How does a nanobody hold on to a surface where charged side chains, exposed backbone and a few greasy residues lie side by side? Covering nonpolar atoms is favorable, but every polar group stripped of water needs a new partner. The target here is a response regulator receiver protein from Bacteroidales.

Target sequence: MGDVIDDRPLILVAEDNASNYLLIEILLKHTYRLIHAQNGREAVAFFQSHHPQLILMDIKMPEMNGYEATSEIRKSSADIPIIAVTAYAFTEDEKRILENGFNGYLSKPIKAQTLLQKIKEFLN

Starting nanobody: QVQLVESGGGVVQPGRSLRLSCAASGSISNIYRMGWYRQAPGKQRELVASIIVASGRTNYADSVKGRFTISRDNSKNTMYLQMNSLKPEDTAVYYCYAVVIVYRGSGLVKFDSYWGQGTQVTVSS

The two are predicted to dock like this:
Amino acid sequence: MGDVIDDRPLILVAEDNASNYLLIEILLKHTYRLIHAQNGREAVAFFQSHHPQLILMDIKMPEMNGYEATSEIRKSSADIPIIAVTAYAFTEDEKRILENGFNGYLSKPIKAQTLLQKIKEFLN
Amino acid sequence: QVQLVESGGGVVQPGRSLRLSCAASGSISNIYRMGWYRQAPGKQRELVASIIVASGRTNYADSVKGRFTISRDNSKNTMYLQMNSLKPEDTAVYYCYAVVIVYRGSGLVKFDSYWGQGTQVTVSS
Repeated sequence: MGDVIDDRPLILVAEDNASNYLLIEILLKHTYRLIHAQNGREAVAFFQSHHPQLILMDIKMPEMNGYEATSEIRKSSADIPIIAVTAYAFTEDEKRILENGFNGYLSKPIKAQTLLQKIKEFLN
Repeated sequence: QVQLVESGGGVVQPGRSLRLSCAASGSISNIYRMGWYRQAPGKQRELVASIIVASGRTNYADSVKGRFTISRDNSKNTMYLQMNSLKPEDTAVYYCYAVVIVYRGSGLVKFDSYWGQGTQVTVSS
């Protein structure tokens, strides 16, 4: 047994829908380590306990939505990348996303190439 | 690169006021957000107040709402924190910070943060 260190970047995925998470996992798990939060409260808790390098934050979640979770995270981290995941991207103002502490957004349905490209640009 | 210099800290009695200043220099044209974090002994650093440079939108920690006011002057190079009705719980080192936007190729932005050296605020009788 060696001291194999998995040094792949850790991504926190905040997504309450199991099928949506499974899609993200399939696309990302071979390149990145993943931790799954099922609501905004878990996202805040896992951010604090696991120190991810990037967060995919679904806007619409139970308990605490993505805006609220991002506001909580920004209380202690000014610059961790947080990408909003939203079904309403064409109704969202990019300035509004940035003013609420997100680094940008992904529209649902998530396209594999777009997801991979955006993550690569932050983690490189 | 952005350099930040705080001033205005000191020792005051409860109920009194202080005004902190933060002067920014260097590559300041891309500053997106400025604000103040504070750290009391034995506690984690926490956001106090922030302001979005372009819109002027402010955000305050619940513990300071109604007592503290963040502002910028017309030159955009100096930010202020007016701290009224100070309480012993406000005792901390206050850090000015700035977030600079670095544009990535896909319409995403990276936030680079810059910090001042900190200024001590002590509220005691």

All structures and binding outcomes here come from computation, not experiment. Numbering runs sequentially along each chain, without an antibody scheme. Substitutions are always in the binder, and each design is compared with the working design, the best so far.

## Position 113

Ser113, in CDR3, hydrogen-bonds to and rests against the target's Asp79. Assume Ser113Phe is introduced. Is binding predicted to drop?

Yes, it is predicted to drop, and the starting nanobody remains the working design. The variant cannot be placed reliably on the target. A plausible reason is that phenylalanine brings bulk to a carboxylate while offering it no hydrogen bond.

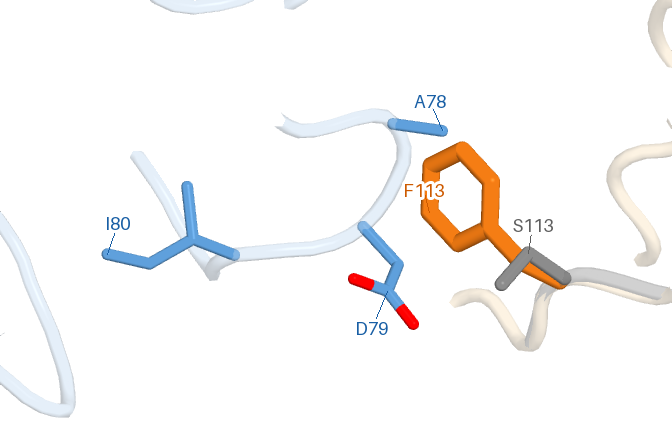
Ser113Phe overlaid on the earlier pose near target Ala78, Asp79 and Ile80, with the old side chain gray, the new one orange and target residues blue. The close-ups each come from a single predicted structure, whose polar contacts are dashed; the discussion ignores those that don't recur across predictions.

## Position 33

Arg33, in CDR1, only grazes target Leu98, Glu99 and Gly101. If the working design acquires Arg33Leu, which way does predicted binding move?

Sharply downward, with no dependable pose. Such slight contacts do not explain the loss, though a positive charge near target Glu99 may matter.

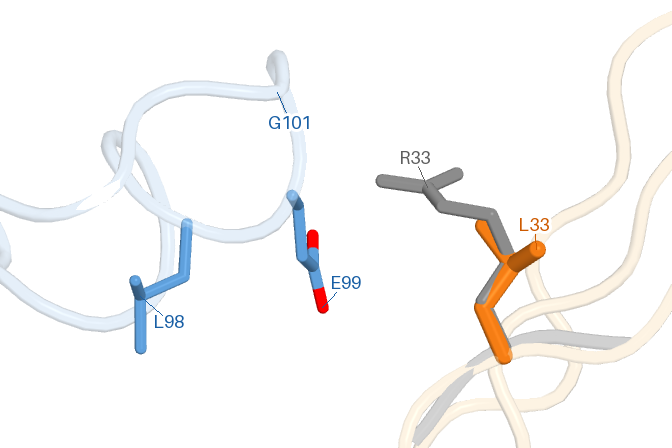
Arg33Leu overlaid near target Leu98, Glu99 and Gly101.

## Positions 109 and 113

Val109, in CDR3, lies against target Leu98 and Asn103, and its backbone hydrogen-bonds to that asparagine. Ser113 engages target Asp79. Is it true that Val109Leu/Ser113Phe leaves predicted binding unaffected?

No, it falls steeply, and the binder's placement is uncertain. The loss exceeds that from Ser113Phe alone, suggesting that the leucine adds a cost.

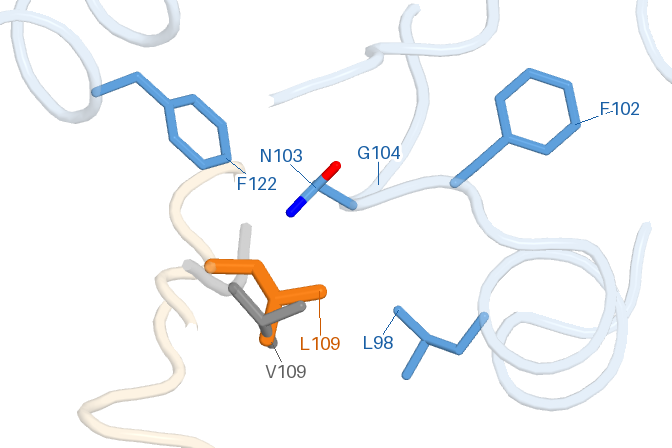
Val109Leu overlaid near target Leu98, Asn103 and Phe122.

## Position 106

Ser106, in CDR3, hydrogen-bonds to target Glu121 and, through its backbone, to target Lys118. Suppose Ser106Gly is made. Is binding predicted to weaken?

No, it is predicted to stay about level, and the working design stands. Gly106 makes no steady contact, and binder Phe111 loses its packing on target Arg74. The serine's exposed hydrogen bonds seem to be worth little, perhaps because water serves as well.

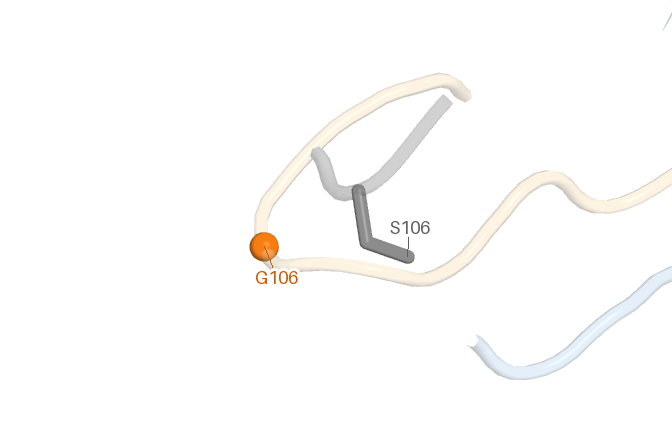
Ser106Gly, with the old binder laid onto the new pose and no target residue close enough to draw.

## Positions 32 and 113

Tyr32, in CDR1, leans on target Leu98 and hydrogen-bonds to the backbone of target Glu99, while Ser113 meets target Asp79. Where does Tyr32Phe/Ser113Phe take predicted binding?

Downward, and no clear pose emerges. Ser113Phe alone gives a similar loss, so this design says little about position 32.

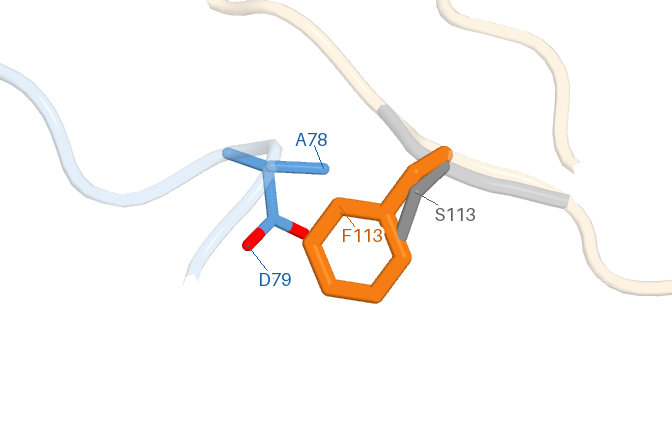
Ser113Phe overlaid beside target Ala78 and Asp79.

## Positions 28 and 106

Ile28, in CDR1, has no steady target contact, and Ser106 bonds to target Lys118 and Glu121. Does Ile28Thr/Ser106Phe leave predicted binding unchanged?

No, it rises greatly, and this becomes the working design. Phe106 packs against target Gln117, Lys118 and Glu121, keeping the backbone bond to Lys118. Binder Arg104 gains a salt bridge to target Glu121, which binder Leu108 now also touches.

Long polar side chains have nonpolar stems, and a ring can lie across them. Since Thr28 makes no steady contact either, the phenylalanine is the likelier cause, though the pair is not separated.

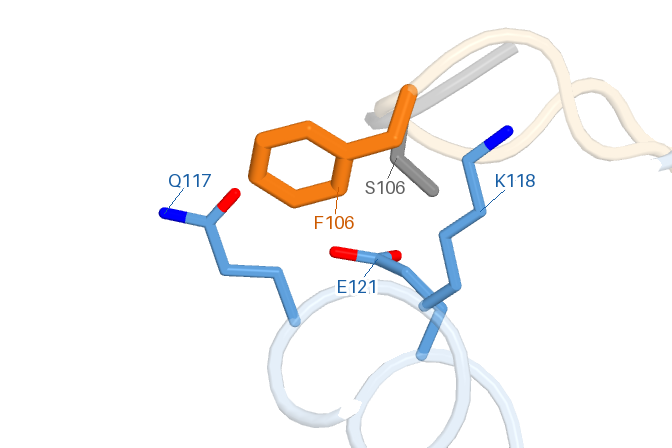
Ser106Phe beside target Gln117, Lys118 and Glu121.

## Positions 106 and 111

Phe106 covers target Gln117, Lys118 and Glu121. Phe111, also in CDR3, sits among target Arg74, Asp79, Leu98, Phe102 and Asn103. Assume Phe106Tyr/Phe111Trp is introduced. Is binding predicted to drop?

Yes, heavily, and the model cannot settle on a pose. Tryptophan may be too large for the surroundings of position 111, but either substitution could be responsible.

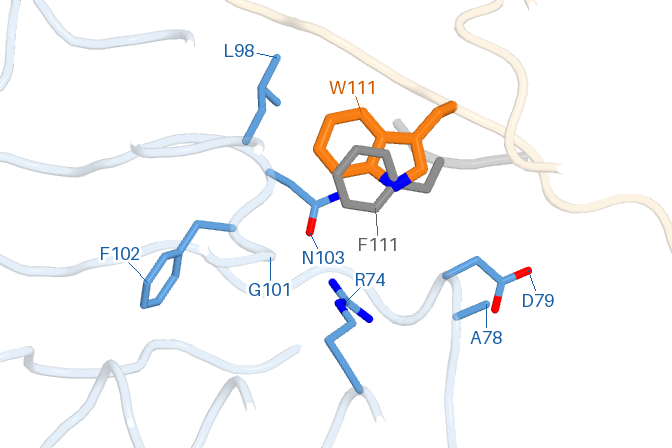
Phe111Trp overlaid among target Arg74, Asp79, Leu98, Phe102 and Asn103.

## Position 113 in the new background

Ser113 still hydrogen-bonds to target Asp79. If the present working design acquires Ser113Phe, which direction does predicted binding take?

Far downward, again without a trustworthy pose. The gain elsewhere apparently cannot make up for putting a bulky ring beside the aspartate.

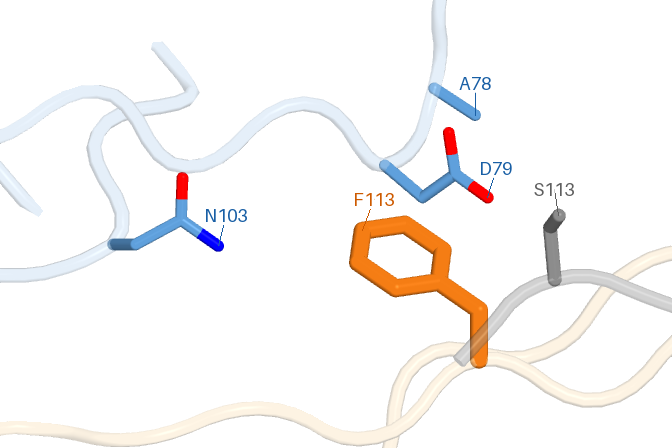
Ser113Phe near target Ala78, Asp79 and Asn103.

## Another pairing at 106 and 111

Phe106 rests on the target helix bearing Lys118, and Phe111 lies between target Arg74 and Leu98. Is it true that Phe106Ile/Phe111Tyr has no effect on predicted binding?

No, it drops a long way, and the arrangement of the complex is in doubt. Isoleucine lacks a flat face, and tyrosine adds a hydroxyl that needs room and a partner. Either might account for the loss.

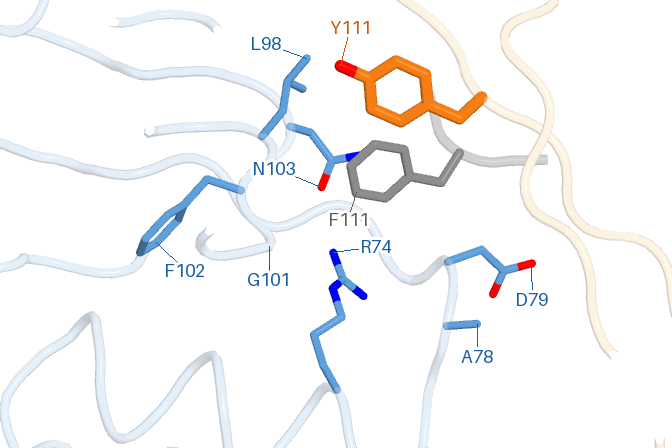
Phe111Tyr overlaid among target Arg74, Asp79, Leu98, Phe102 and Asn103.

## An amide at 106

Phe106 packs on target Gln117, Lys118 and Glu121. Suppose Phe106Asn is made alone. Is binding predicted to weaken?

Yes, it is predicted to weaken. Asn106 keeps the backbone bond to target Lys118 and hydrogen-bonds to target Glu121, much as serine does, but the packing is gone. Thr28 is still present, so this supports the idea that covering these side chains is worth more than hydrogen-bonding to them.

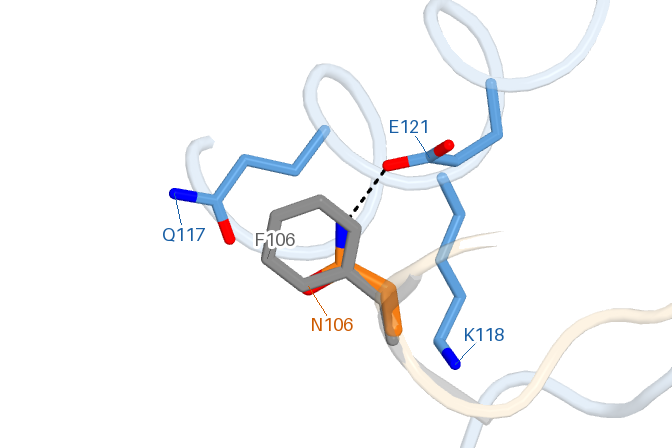
Phe106Asn beside target Gln117, Lys118 and Glu121.

## Position 109

Val109 touches target Leu98 and pairs its backbone with target Asn103. With Val109Leu alone, which way does predicted binding go?

Steeply down, leaving no convincing pose. Valine branches close to the backbone and favors an extended chain. Leucine, equally nonpolar but longer, may crowd the site or disturb the backbone pairing.

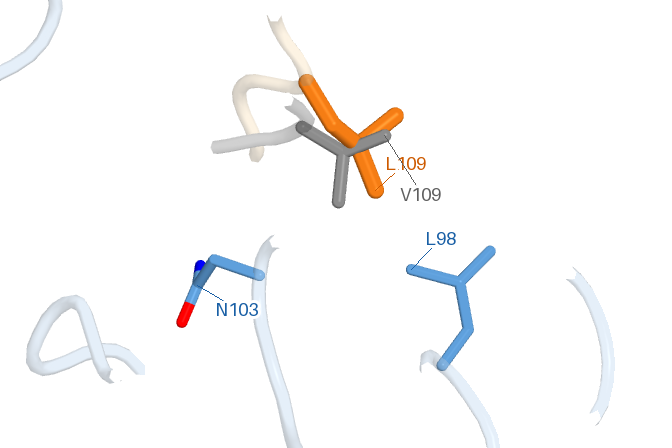
Val109Leu overlaid near target Leu98 and Asn103.

## Positions 32 and 108

In the working design, Tyr32 merely brushes target Leu98 and Glu99. Leu108, in CDR3, nestles among target Ile83, Gly104, Lys118, Glu121 and Phe122. Does Tyr32Lys/Leu108Met leave predicted binding as it is?

No, it falls markedly, and the binder shifts. Lys32 packs on target Leu98, but Met108 retains only target Lys118. Some contacts form elsewhere, while binder Tyr37 and Tyr97 lose their hold on target Ser76 and Ala78, respectively, and binder Arg104 loses its bond to the backbone of target Glu121. A poorer fit at 108 is a reasonable inference, though the lysine may contribute.

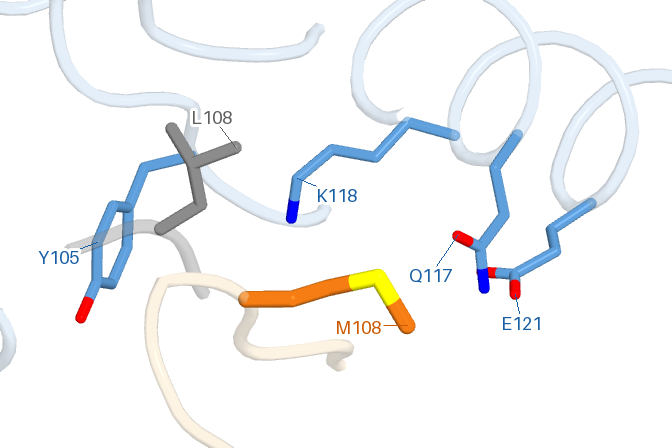
Leu108Met near target Tyr105, Gln117, Lys118 and Glu121, with the old binder laid onto the new pose.

## Positions 104 and 108

Binder Arg104 forms a salt bridge with target Glu121 and bonds to its backbone, while Leu108 occupies the patch by target Ile83 and Phe122. Assume Arg104Thr/Leu108Arg is introduced. Is binding predicted to drop?

Yes, severely, and no pose is well supported. The pair removes a salt bridge and puts a positive charge on a partly greasy patch beside target Lys118. Both could hurt, and their shares are unknown.

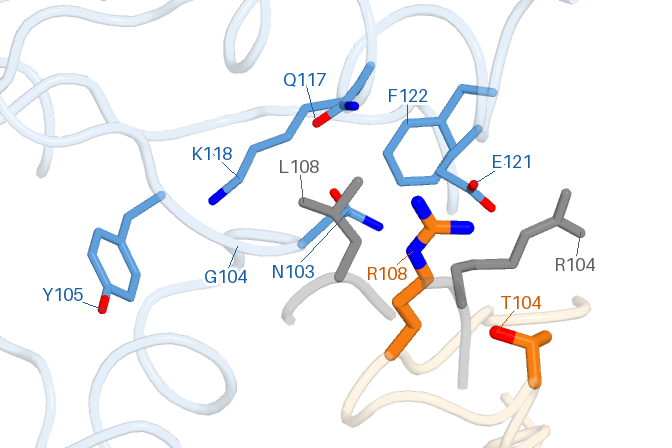
Arg104Thr/Leu108Arg overlaid near target Lys118, Glu121 and Phe122.

## Position 107

Gly107, in CDR3, makes only faint contact with target Glu94, Asn103 and Gly104. If the working design acquires Gly107Tyr, where does predicted binding move?

Strongly downward, with the binder's position unresolved. The contacts give no explanation. The loop may need a backbone shape that only glycine adopts easily.

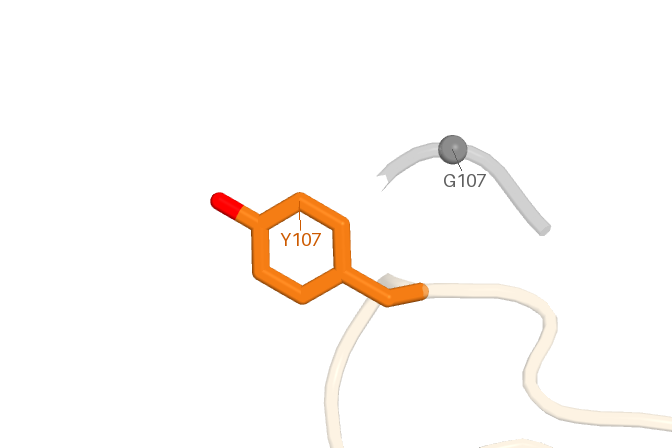
Gly107Tyr overlaid on the earlier pose, with no target residue close enough to draw.

## Position 32

Tyr32 only skims target Leu98 and Glu99. Is it true that Tyr32Phe alone leaves predicted binding unaffected?

No, it rises, and this becomes the working design. Phe32 packs against both target residues, perhaps because the ring can settle closer without a hydroxyl to accommodate. The earlier pairing with Ser113Phe, in a different background, gives no sign of this benefit.

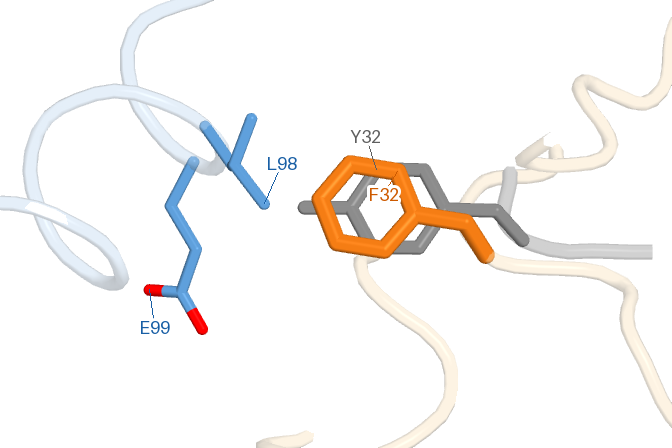
Tyr32Phe beside target Leu98 and Glu99.

## Positions 105 and 113

The backbone of binder Gly105 hydrogen-bonds to target Glu121, and Ser113 bonds to and packs on target Asp79. Suppose Gly105Asn/Ser113Asn is made. Is binding predicted to weaken?

Yes, by a wide margin. Asn105 hardly reaches target Glu121, and Asn113 keeps the hydrogen bond to target Asp79 but not the packing. Binder Tyr37, Phe106 and Leu108 lose packing on target Ser76, Glu121 and Ile83, respectively. The loop seems to sit less snugly, though neither substitution can be singled out.

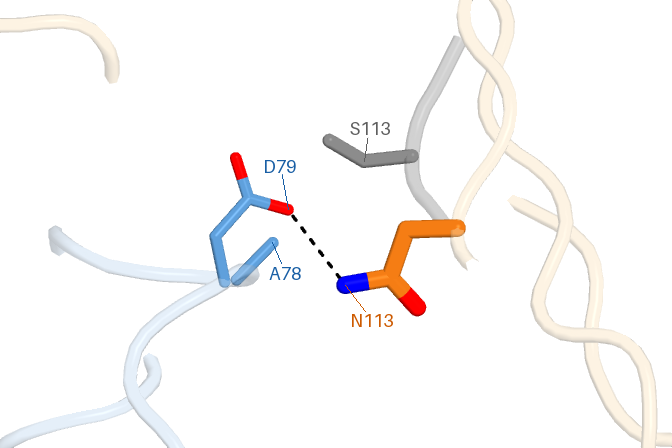
Ser113Asn beside target Ala78 and Asp79.

## What this target wants

The best design carries Ile28Thr/Tyr32Phe/Ser106Phe. It is predicted to bind far better than the start, with a confidently modelled interface.

Final sequence: QVQLVESGGGVVQPGRSLRLSCAASGSTSNIFRMGWYRQAPGKQRELVASIIVASGRTNYADSVKGRFTISRDNSKNTMYLQMNSLKPEDTAVYYCYAVVIVYRGFGLVKFDSYWGQGTQVTVSS

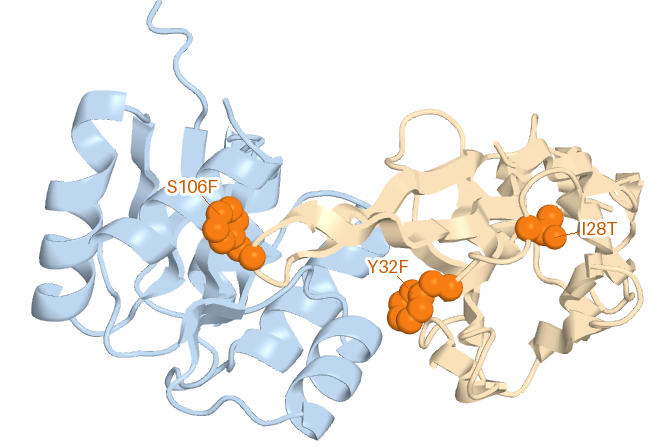
The final complex, target pale blue and binder pale orange, with side chains that differ from the start as orange spheres.

CDR3 carries most of the modelled interface. The predictions favor phenylalanine at 106, across target Gln117, Lys118 and Glu121, valine at 109 by target Asn103, and a small hydrogen-bonding serine at 113 for target Asp79. They also favor retaining binder Arg104 for its salt bridge, and Gly105, Leu108 and Phe111 for their fit, although these are only changed in pairs.

In CDR1, they favor phenylalanine at 32 against target Leu98, and arginine at 33, which in the final model bonds to the backbone of target Glu99. Binder Arg57 forms a salt bridge with that glutamate, and binder Tyr37, Leu47 and Tyr97 hold the target stretch from Arg74 to Ala78, but none of these four is tested.

The predictions argue against a ring at 113, leucine at 109 or 33, a small polar residue at 106, and bulk in place of binder Gly107. Overall, they favor laying flat nonpolar rings on the target's exposed side chains while preserving the shape and polar anchors of CDR3.